# Changing a minibinder against a bacterial serine aminopeptidase S33 domain-containing protein

The target is a serine aminopeptidase S33 domain-containing protein from bacteria.

Target sequence: MRVLTIHGWGFCPKVFQTLEEIGKVIHHRLEEESLKRETQKVAEKIDKDALVVGWSLGATIAVLASLKNPPKGLVLIGATPHFGKAWKEQYIESFFRELEENFERKLKEFRKTVWGESICGDELPSEEKAVKLLKEFVQTDISEPLRGLNIPTVILHGRKDPITPYREAKKMLKLNPALKLITYDGGHFPKHFTRRDWEKIFKSLCQL

Starting binder: GEEARIKATYRAGMAVAAAMDAGNSKDKRLQRAFRELKKQMFPPDPLDDLTDEEILALDAKDPNIVYIDYEGAQQ

Predicted complex (target, then binder):
Amino acid sequence: MRVLTIHGWGFCPKVFQTLEEIGKVIHHRLEEESLKRETQKVAEKIDKDALVVGWSLGATIAVLASLKNPPKGLVLIGATPHFGKAWKEQYIESFFRELEENFERKLKEFRKTVWGESICGDELPSEEKAVKLLKEFVQTDISEPLRGLNIPTVILHGRKDPITPYREAKKMLKLNPALKLITYDGGHFPKHFTRRDWEKIFKSLCQL
Amino acid sequence: GEEARIKATYRAGMAVAAAMDAGNSKDKRLQRAFRELKKQMFPPDPLDDLTDEEILALDAKDPNIVYIDYEGAQQ
Repeated sequence: MRVLTIHGWGFCPKVFQTLEEIGKVIHHRLEEESLKRETQKVAEKIDKDALVVGWSLGATIAVLASLKNPPKGLVLIGATPHFGKAWKEQYIESFFRELEENFERKLKEFRKTVWGESICGDELPSEEKAVKLLKEFVQTDISEPLRGLNIPTVILHGRKDPITPYREAKKMLKLNPALKLITYDGGHFPKHFTRRDWEKIFKSLCQL
Repeated sequence: GEEARIKATYRAGMAVAAAMDAGNSKDKRLQRAFRELKKQMFPPDPLDDLTDEEILALDAKDPNIVYIDYEGAQQ
């Protein structure tokens, strides 16, 4: 089994460590300022037999890249058709304001809020590139790409996700009823999933 | 002013942290607080008024939605 992963904004490939136990994994690291450039780089890494796993911003990239070069299947974690419409505007504006005031502090705070503990060490992306990439993600609407998506796809979503609320997963299924929604009792990433839990996800995906 | 901006930033951070704690709790008072925080942070949605149990019951009616009782939650 070959897997290509795309992590969420502000994180790193370590979030997908458990997947290395169940297959051959290539981890894409976000490092560009442009969703278009990240999408092109990911599309070039897709093998027709690969399974692509995208988390949050990485899920948006996974969908867009799959339109250019379709993989065998998709797993979309903590995803939304349009992040900019998932939150009231003032909270998005506040997040960018905090990044502007102290990028390192806010990013490390965000990592701890999402993950519940330290992750990705002291490595930081380029501030200018990371902020530009996040702004593009917030403004990007993949509703029409999702509606037309004809690749076997699992939406994997925590019912208590405080970053991308659960209703966003329901919106994706409404846009395309051919997608399969698998829910769990948890937050933005299923960090406590064991090898066997992930095997259940990929088995479900391969049965589509 | 600057003080008001700092206080707004702090409140946004506390709202996110409280939502994480409340959403992960089995305490019904905290689950209610999580639902109220969702209404504060997100545009209105009918799911905002449902408990986790009610969401699961609603989802059970859709064959394209399945629930995973994952092994890692028992550790």

All structures and binding outcomes here are computed predictions, not laboratory measurements.

## Step 1: I65F

Ile65, in the binder's strand, rests against the target's Lys170, Leu173 and Leu181. What happens when it becomes phenylalanine?

Predicted binding is much weaker, and the starting design remains the current lead. The variant cannot be placed on the target with confidence, so its contacts are unknown. The ring may be too bulky for a site that suits isoleucine.

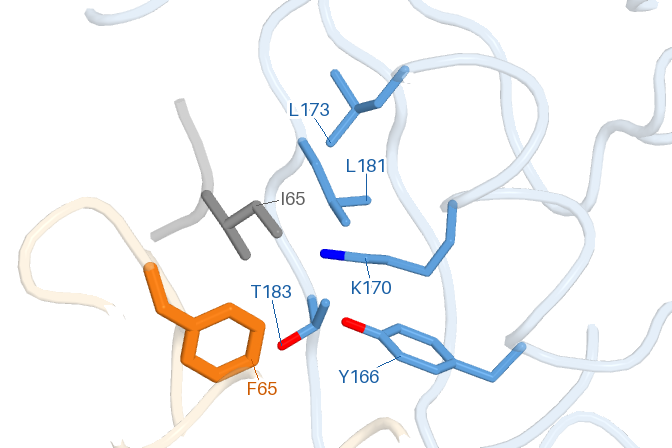
I65F beside target Lys170, Leu173 and Leu181, with the old side chain gray, the new one orange and target residues blue. The close-ups each come from a single predicted structure, whose polar contacts are dashed; the text counts only contacts that most of the models share.

## Step 2: M20D

Met20, in the binder's first helix, touches the target's Thr113, Val114 and Pro162. How does a short, charged aspartate fare there?

It brings a large predicted gain, and this variant becomes the current lead. Asp20 lies against target Lys160 and hydrogen-bonds to it through the binder backbone. Binder Glu3 gains a salt bridge with target Arg97, and binder Ile6 meets target Gln90 and Tyr91. These distant effects suggest that the whole helix settles differently.

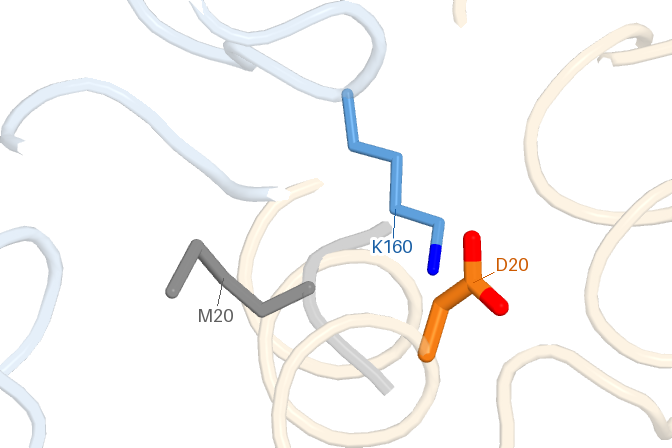
M20D near target Lys160, with the old binder laid onto the new pose.

## Step 3: A73Q

Ala73, in the binder's tail, has no steady contact with the target. Does a longer, polar glutamine make a difference?

Predicted binding is about the same, and the change is not kept. Gln73 hydrogen-bonds to target Asp185, but a bond from a loose tail may only just repay the cost of displacing water.

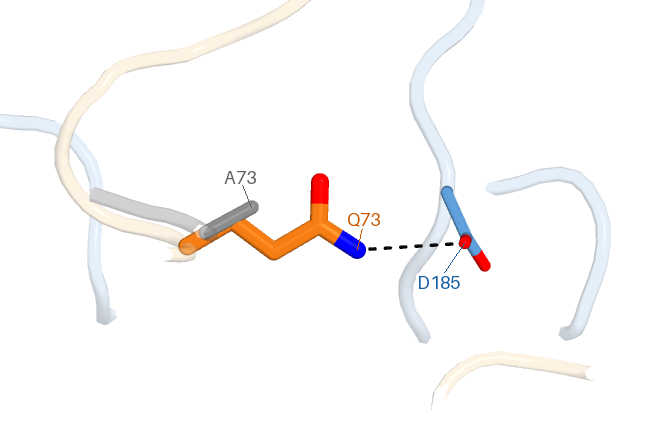
A73Q beside target Asp185.

## Step 4: T9I and A73Q

Thr9, in the binder's first helix, touches target Tyr91, while Ala73 has no regular partner. What if isoleucine at position 9 accompanies the tail glutamine?

The prediction hardly moves, so the current lead stays. Ile9 still meets Tyr91, and binder Gln73 and Ser25 both hydrogen-bond to target Asp185. Added contacts need not mean stronger predicted binding.

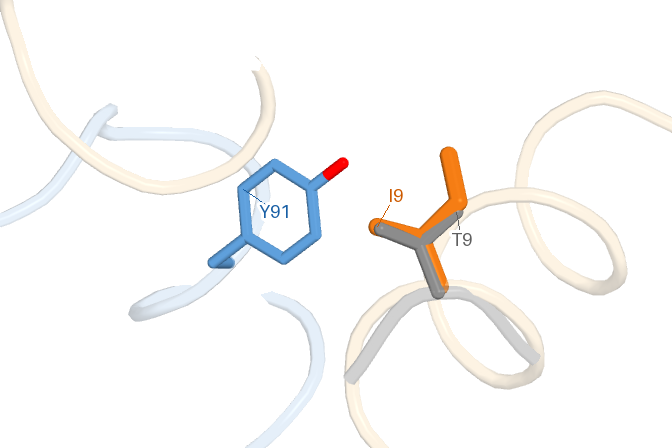
T9I beside target Tyr91.

## Step 5: T9I

What does replacing binder Thr9, against target Tyr91, with isoleucine do on its own?

Again predicted binding is essentially unchanged, and threonine stays. Ile9 keeps the same partner, while binder Asp21 loses touch with target Gly186. The Tyr91 ring seems to accept either branched side chain.

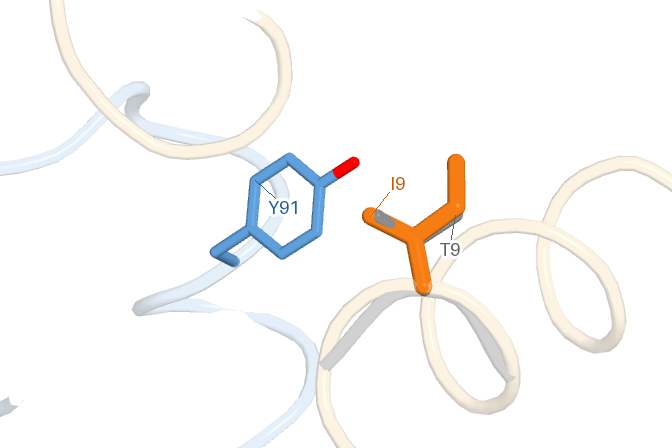
T9I alone, with target Tyr91.

## Step 6: F42A and Y67T

Phe42, in a binder loop, nestles among the target's Trp87, Pro165 and Arg167. Tyr67, in the binder's strand, only grazes target Arg159 and Thr183. What comes of trading these rings for alanine and threonine?

The result is a large predicted loss, and neither change is kept. The binder shifts, with Ala42 touching target Ala86 and Trp87 but missing Pro165 and Arg167. Thr67 remains as marginal as the tyrosine was. Losing the phenylalanine ring is the likelier cause, though the pairing leaves this unproven.

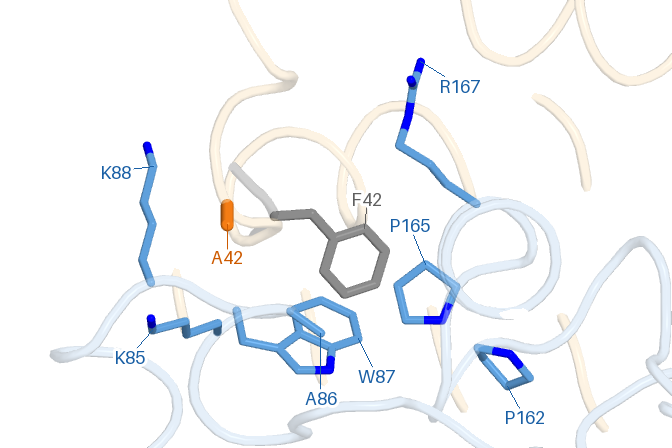
F42A among target Ala86, Trp87, Pro165 and Arg167.

## Step 7: M14G and P43L

Met14, in the binder's first helix, touches target Thr113 and Pro162. The binder's loop residue Pro43 lies against target Ala86 and Trp87, its backbone hydrogen-bonded to Arg167. How do glycine and leucine do in their places?

Together they are expected to hurt badly, and both are dropped. No reliable bound arrangement emerges. Glycine removes a nonpolar side chain and tends to destabilize helices, while losing proline may loosen the loop. Either could be responsible.

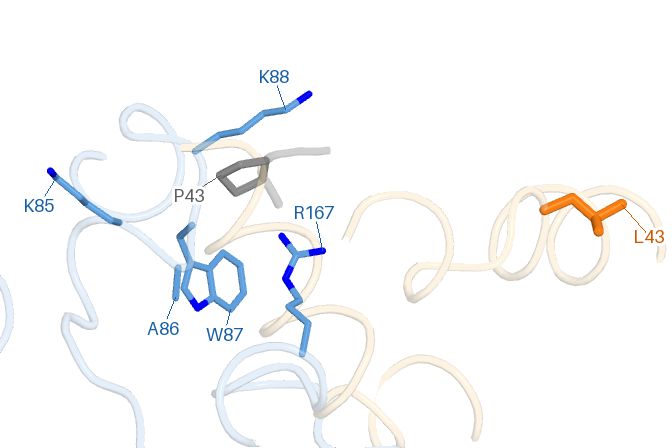
P43L near target Ala86, Trp87 and Arg167, with the variant laid onto the earlier design's pose.

## Step 8: D20F and N24H

Binder Asp20 touches target Lys160 and bonds to it through the backbone, while the binder's loop residue Asn24 has no steady partner. What follows when they become phenylalanine and histidine?

Predicted binding is stronger, and both changes enter the current lead. Phe20 lies against Lys160, whose long hydrocarbon stem may suit a ring, and His24 makes no lasting contact. Binder Ser25 now hydrogen-bonds to target Lys160 and Asp185, and binder Met14 reaches target Ile163. This step alone cannot divide the credit.

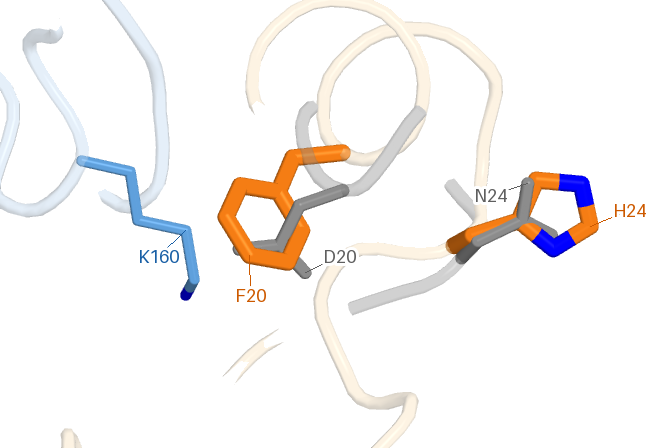
D20F and N24H, with target Lys160.

## Step 9: F20R and M41L

Binder Phe20 rests on target Lys160. Met41, in the binder's second helix, touches target Trp87 and Tyr91 and pairs its backbone with Lys88. What is the effect of arginine at 20 and leucine at 41?

Predicted binding falls sharply, so the current lead stands. Leu41 keeps methionine's partners, but Arg20 leaves Lys160 for target Gly116, and binder Ser25 loses its bond to Lys160. Repulsion between arginine and lysine is plausible, although a poorer fit of the branched leucine cannot be excluded.

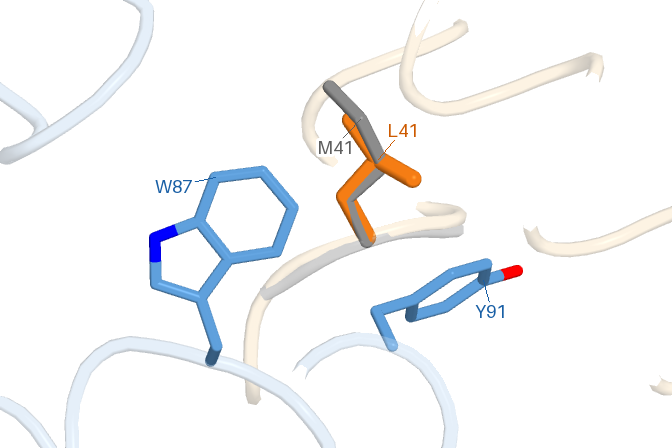
M41L beside target Trp87 and Tyr91.

## Step 10: L56E

Leu56, in the binder's third helix, leans on target Arg159. What does a negatively charged glutamate do here?

There is no clear predicted gain or loss, and leucine stays. Glu56 forms a salt bridge with Arg159, as does binder Asp59, but binder Asp52 loses its own. The arginine appears to exchange partners with little net benefit.

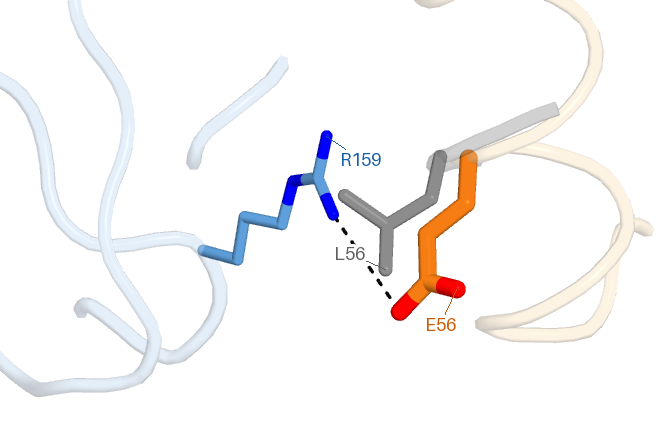
L56E beside target Arg159.

## Step 11: F20D

Binder Phe20 lies along target Lys160. What if it returns to aspartate while His24 stays?

The reversal is expected to hurt, and Phe20 is retained. Asp20 still touches Lys160, but binder Ser25 loses its bond to that lysine and binder Met14 parts from target Ile163. Since only position 20 changes, the ring probably contributed to the predicted gain in step 8. Nonpolar contact seems to serve better here than an opposite charge.

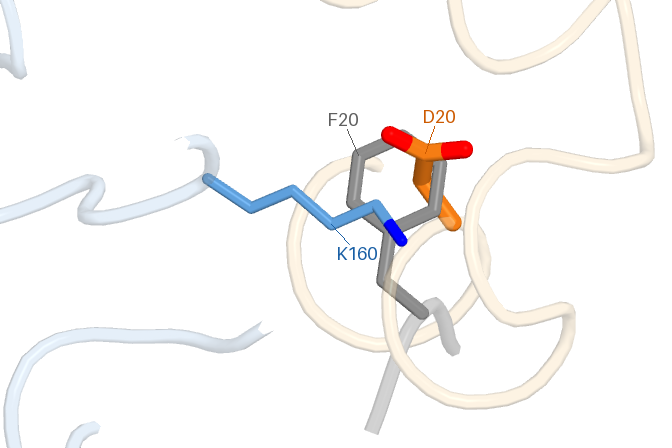
F20D beside target Lys160.

## Step 12: F20L and Q40M

Binder Phe20 contacts target Lys160, and Gln40, in the binder's second helix, hydrogen-bonds through its backbone to target Lys88. How do leucine and methionine compare?

They leave predicted binding about level and are not adopted. Leu20 still touches Lys160, and Met40 keeps the backbone bond, which needs no particular side chain. Binder Ser25 loses its bond to Lys160 here too, so that bond alone is unlikely to explain the previous result.

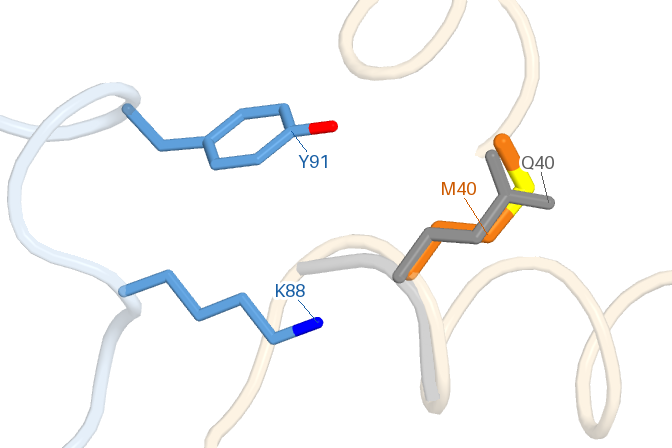
Q40M near target Lys88 and Tyr91.

## Step 13: A17I

Ala17, in the binder's first helix, sits against target Pro162. What happens with a bulkier isoleucine?

Predicted binding is weaker, so alanine stays. Ile17 reaches target Lys160 as well as Pro162, but binder Tyr10 loses target Tyr91, and binder Ser25 loses its bond to Lys160. The extra bulk may nudge the helix out of position.

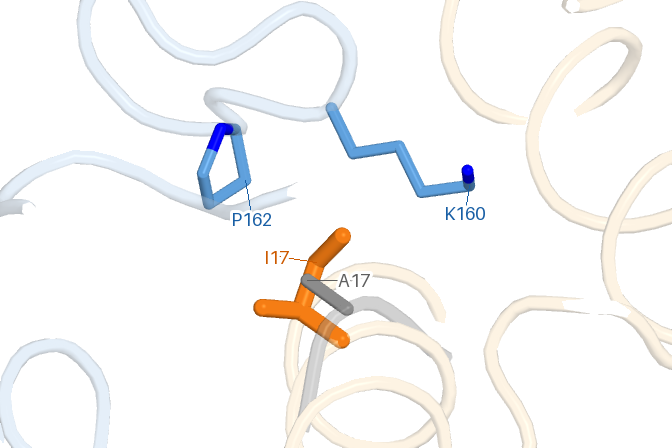
A17I beside target Lys160 and Pro162.

## Step 14: F20M and V66I

Binder Phe20 touches target Lys160. Val66, in the binder's strand, contacts target Lys180 and Ile182 and pairs its backbone with Leu181 and Thr183. Where do methionine at 20 and isoleucine at 66 take the design?

They produce a large predicted loss and are discarded. The binder's placement is too uncertain for contacts to explain why. Isoleucine might crowd the paired strands, but methionine also occupied position 20 in the starting design, whose predicted binding was much weaker.

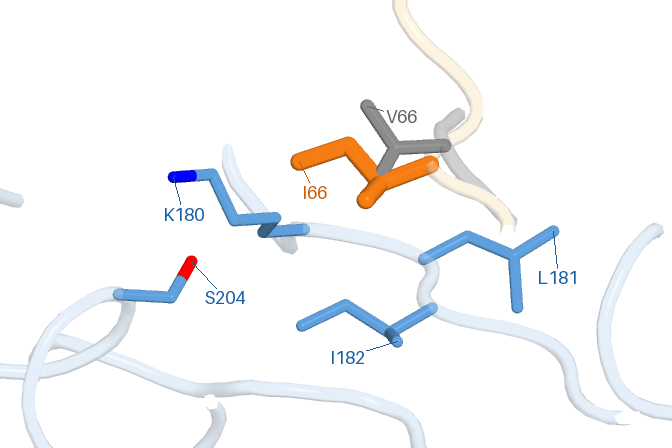
V66I near target Lys180, Leu181 and Ile182.

## Step 15: K7G and Y10G

In the binder's first helix, Lys7 touches target Glu98, and Tyr10 lies against target Trp87 and Tyr91. What if both become glycine?

This is a predicted loss, and the current lead is unchanged. Gly7 only brushes target Ser94 and Glu98, and Gly10 scarcely reaches Tyr91. Lost side-chain contact and a more flexible helix could both contribute.

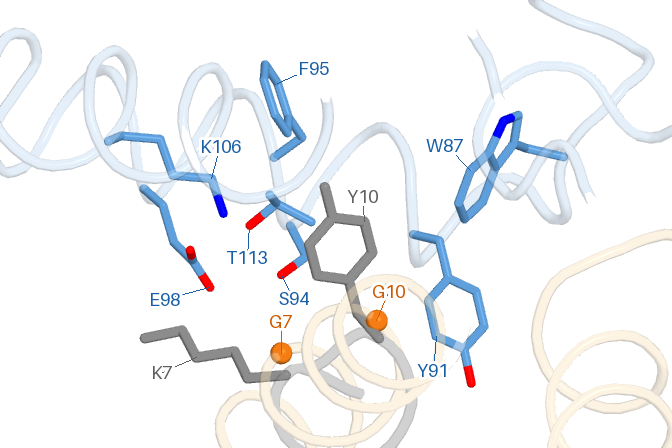
Y10G and K7G near target Trp87, Tyr91, Ser94 and Glu98.

## Step 16: L47F and I65P

The binder's loop residue Leu47 touches target Arg167, and its strand residue Ile65 meets target Lys170, Leu173 and Leu181. How does the design respond to phenylalanine at 47 and proline at 65?

Predicted binding is far weaker, and neither change is carried forward. There is no trustworthy placement from which to read contacts. Proline fits poorly in strands, and step 1 suggests position 65 is sensitive, but Phe47 may share the blame.

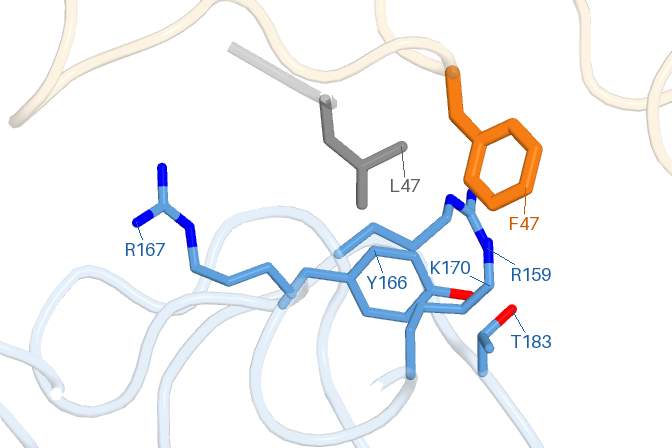
L47F near target Tyr166, Arg167 and Lys170, with the variant laid onto the earlier design's pose.

## The design with M20F and N24H

The best design is the one from step 8. It differs from the start by M20F and N24H, and its predicted binding is much stronger.

Final binder: GEEARIKATYRAGMAVAAAFDAGHSKDKRLQRAFRELKKQMFPPDPLDDLTDEEILALDAKDPNIVYIDYEGAQQ

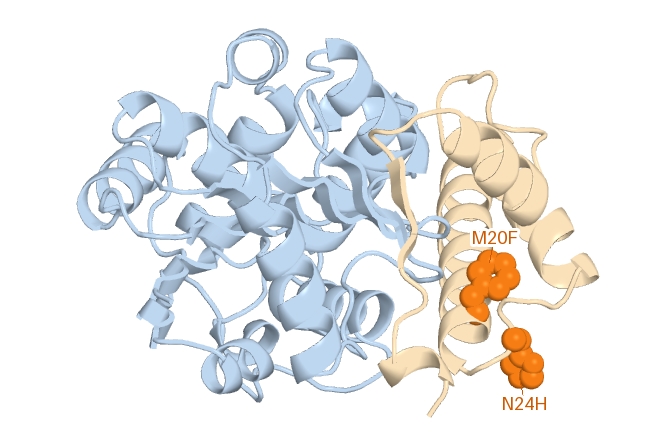
The whole final complex, with the target pale blue, the binder pale orange and the changed side chains, Phe20 and His24, as orange spheres.

## What this target wants from a binder

The predictions favor a first helix with substantial side chains at binder Tyr10 and Met14, facing target Trp87, Tyr91 and Pro162, and a small one at Ala17. At binder position 20, beside target Lys160, they prefer phenylalanine to aspartate and aspartate to methionine. Leucine looks comparable to phenylalanine, though it appears only in a paired change.

In the middle of the binder, they favor keeping nonpolar Met41, aromatic Phe42 and rigid Pro43 around target Trp87, again on the evidence of paired changes. The binder's strand pairs its backbone with target Leu181 and Thr183 and presents the branched, nonpolar Ile65, Val66 and Ile68.

The predictions disfavor extra bulk at binder positions 17 and 65. Less certainly, they argue against glycine in the first helix, proline in the strand and arginine at position 20. An added hydrogen bond from the tail or another salt bridge to target Arg159 brings no clear predicted gain.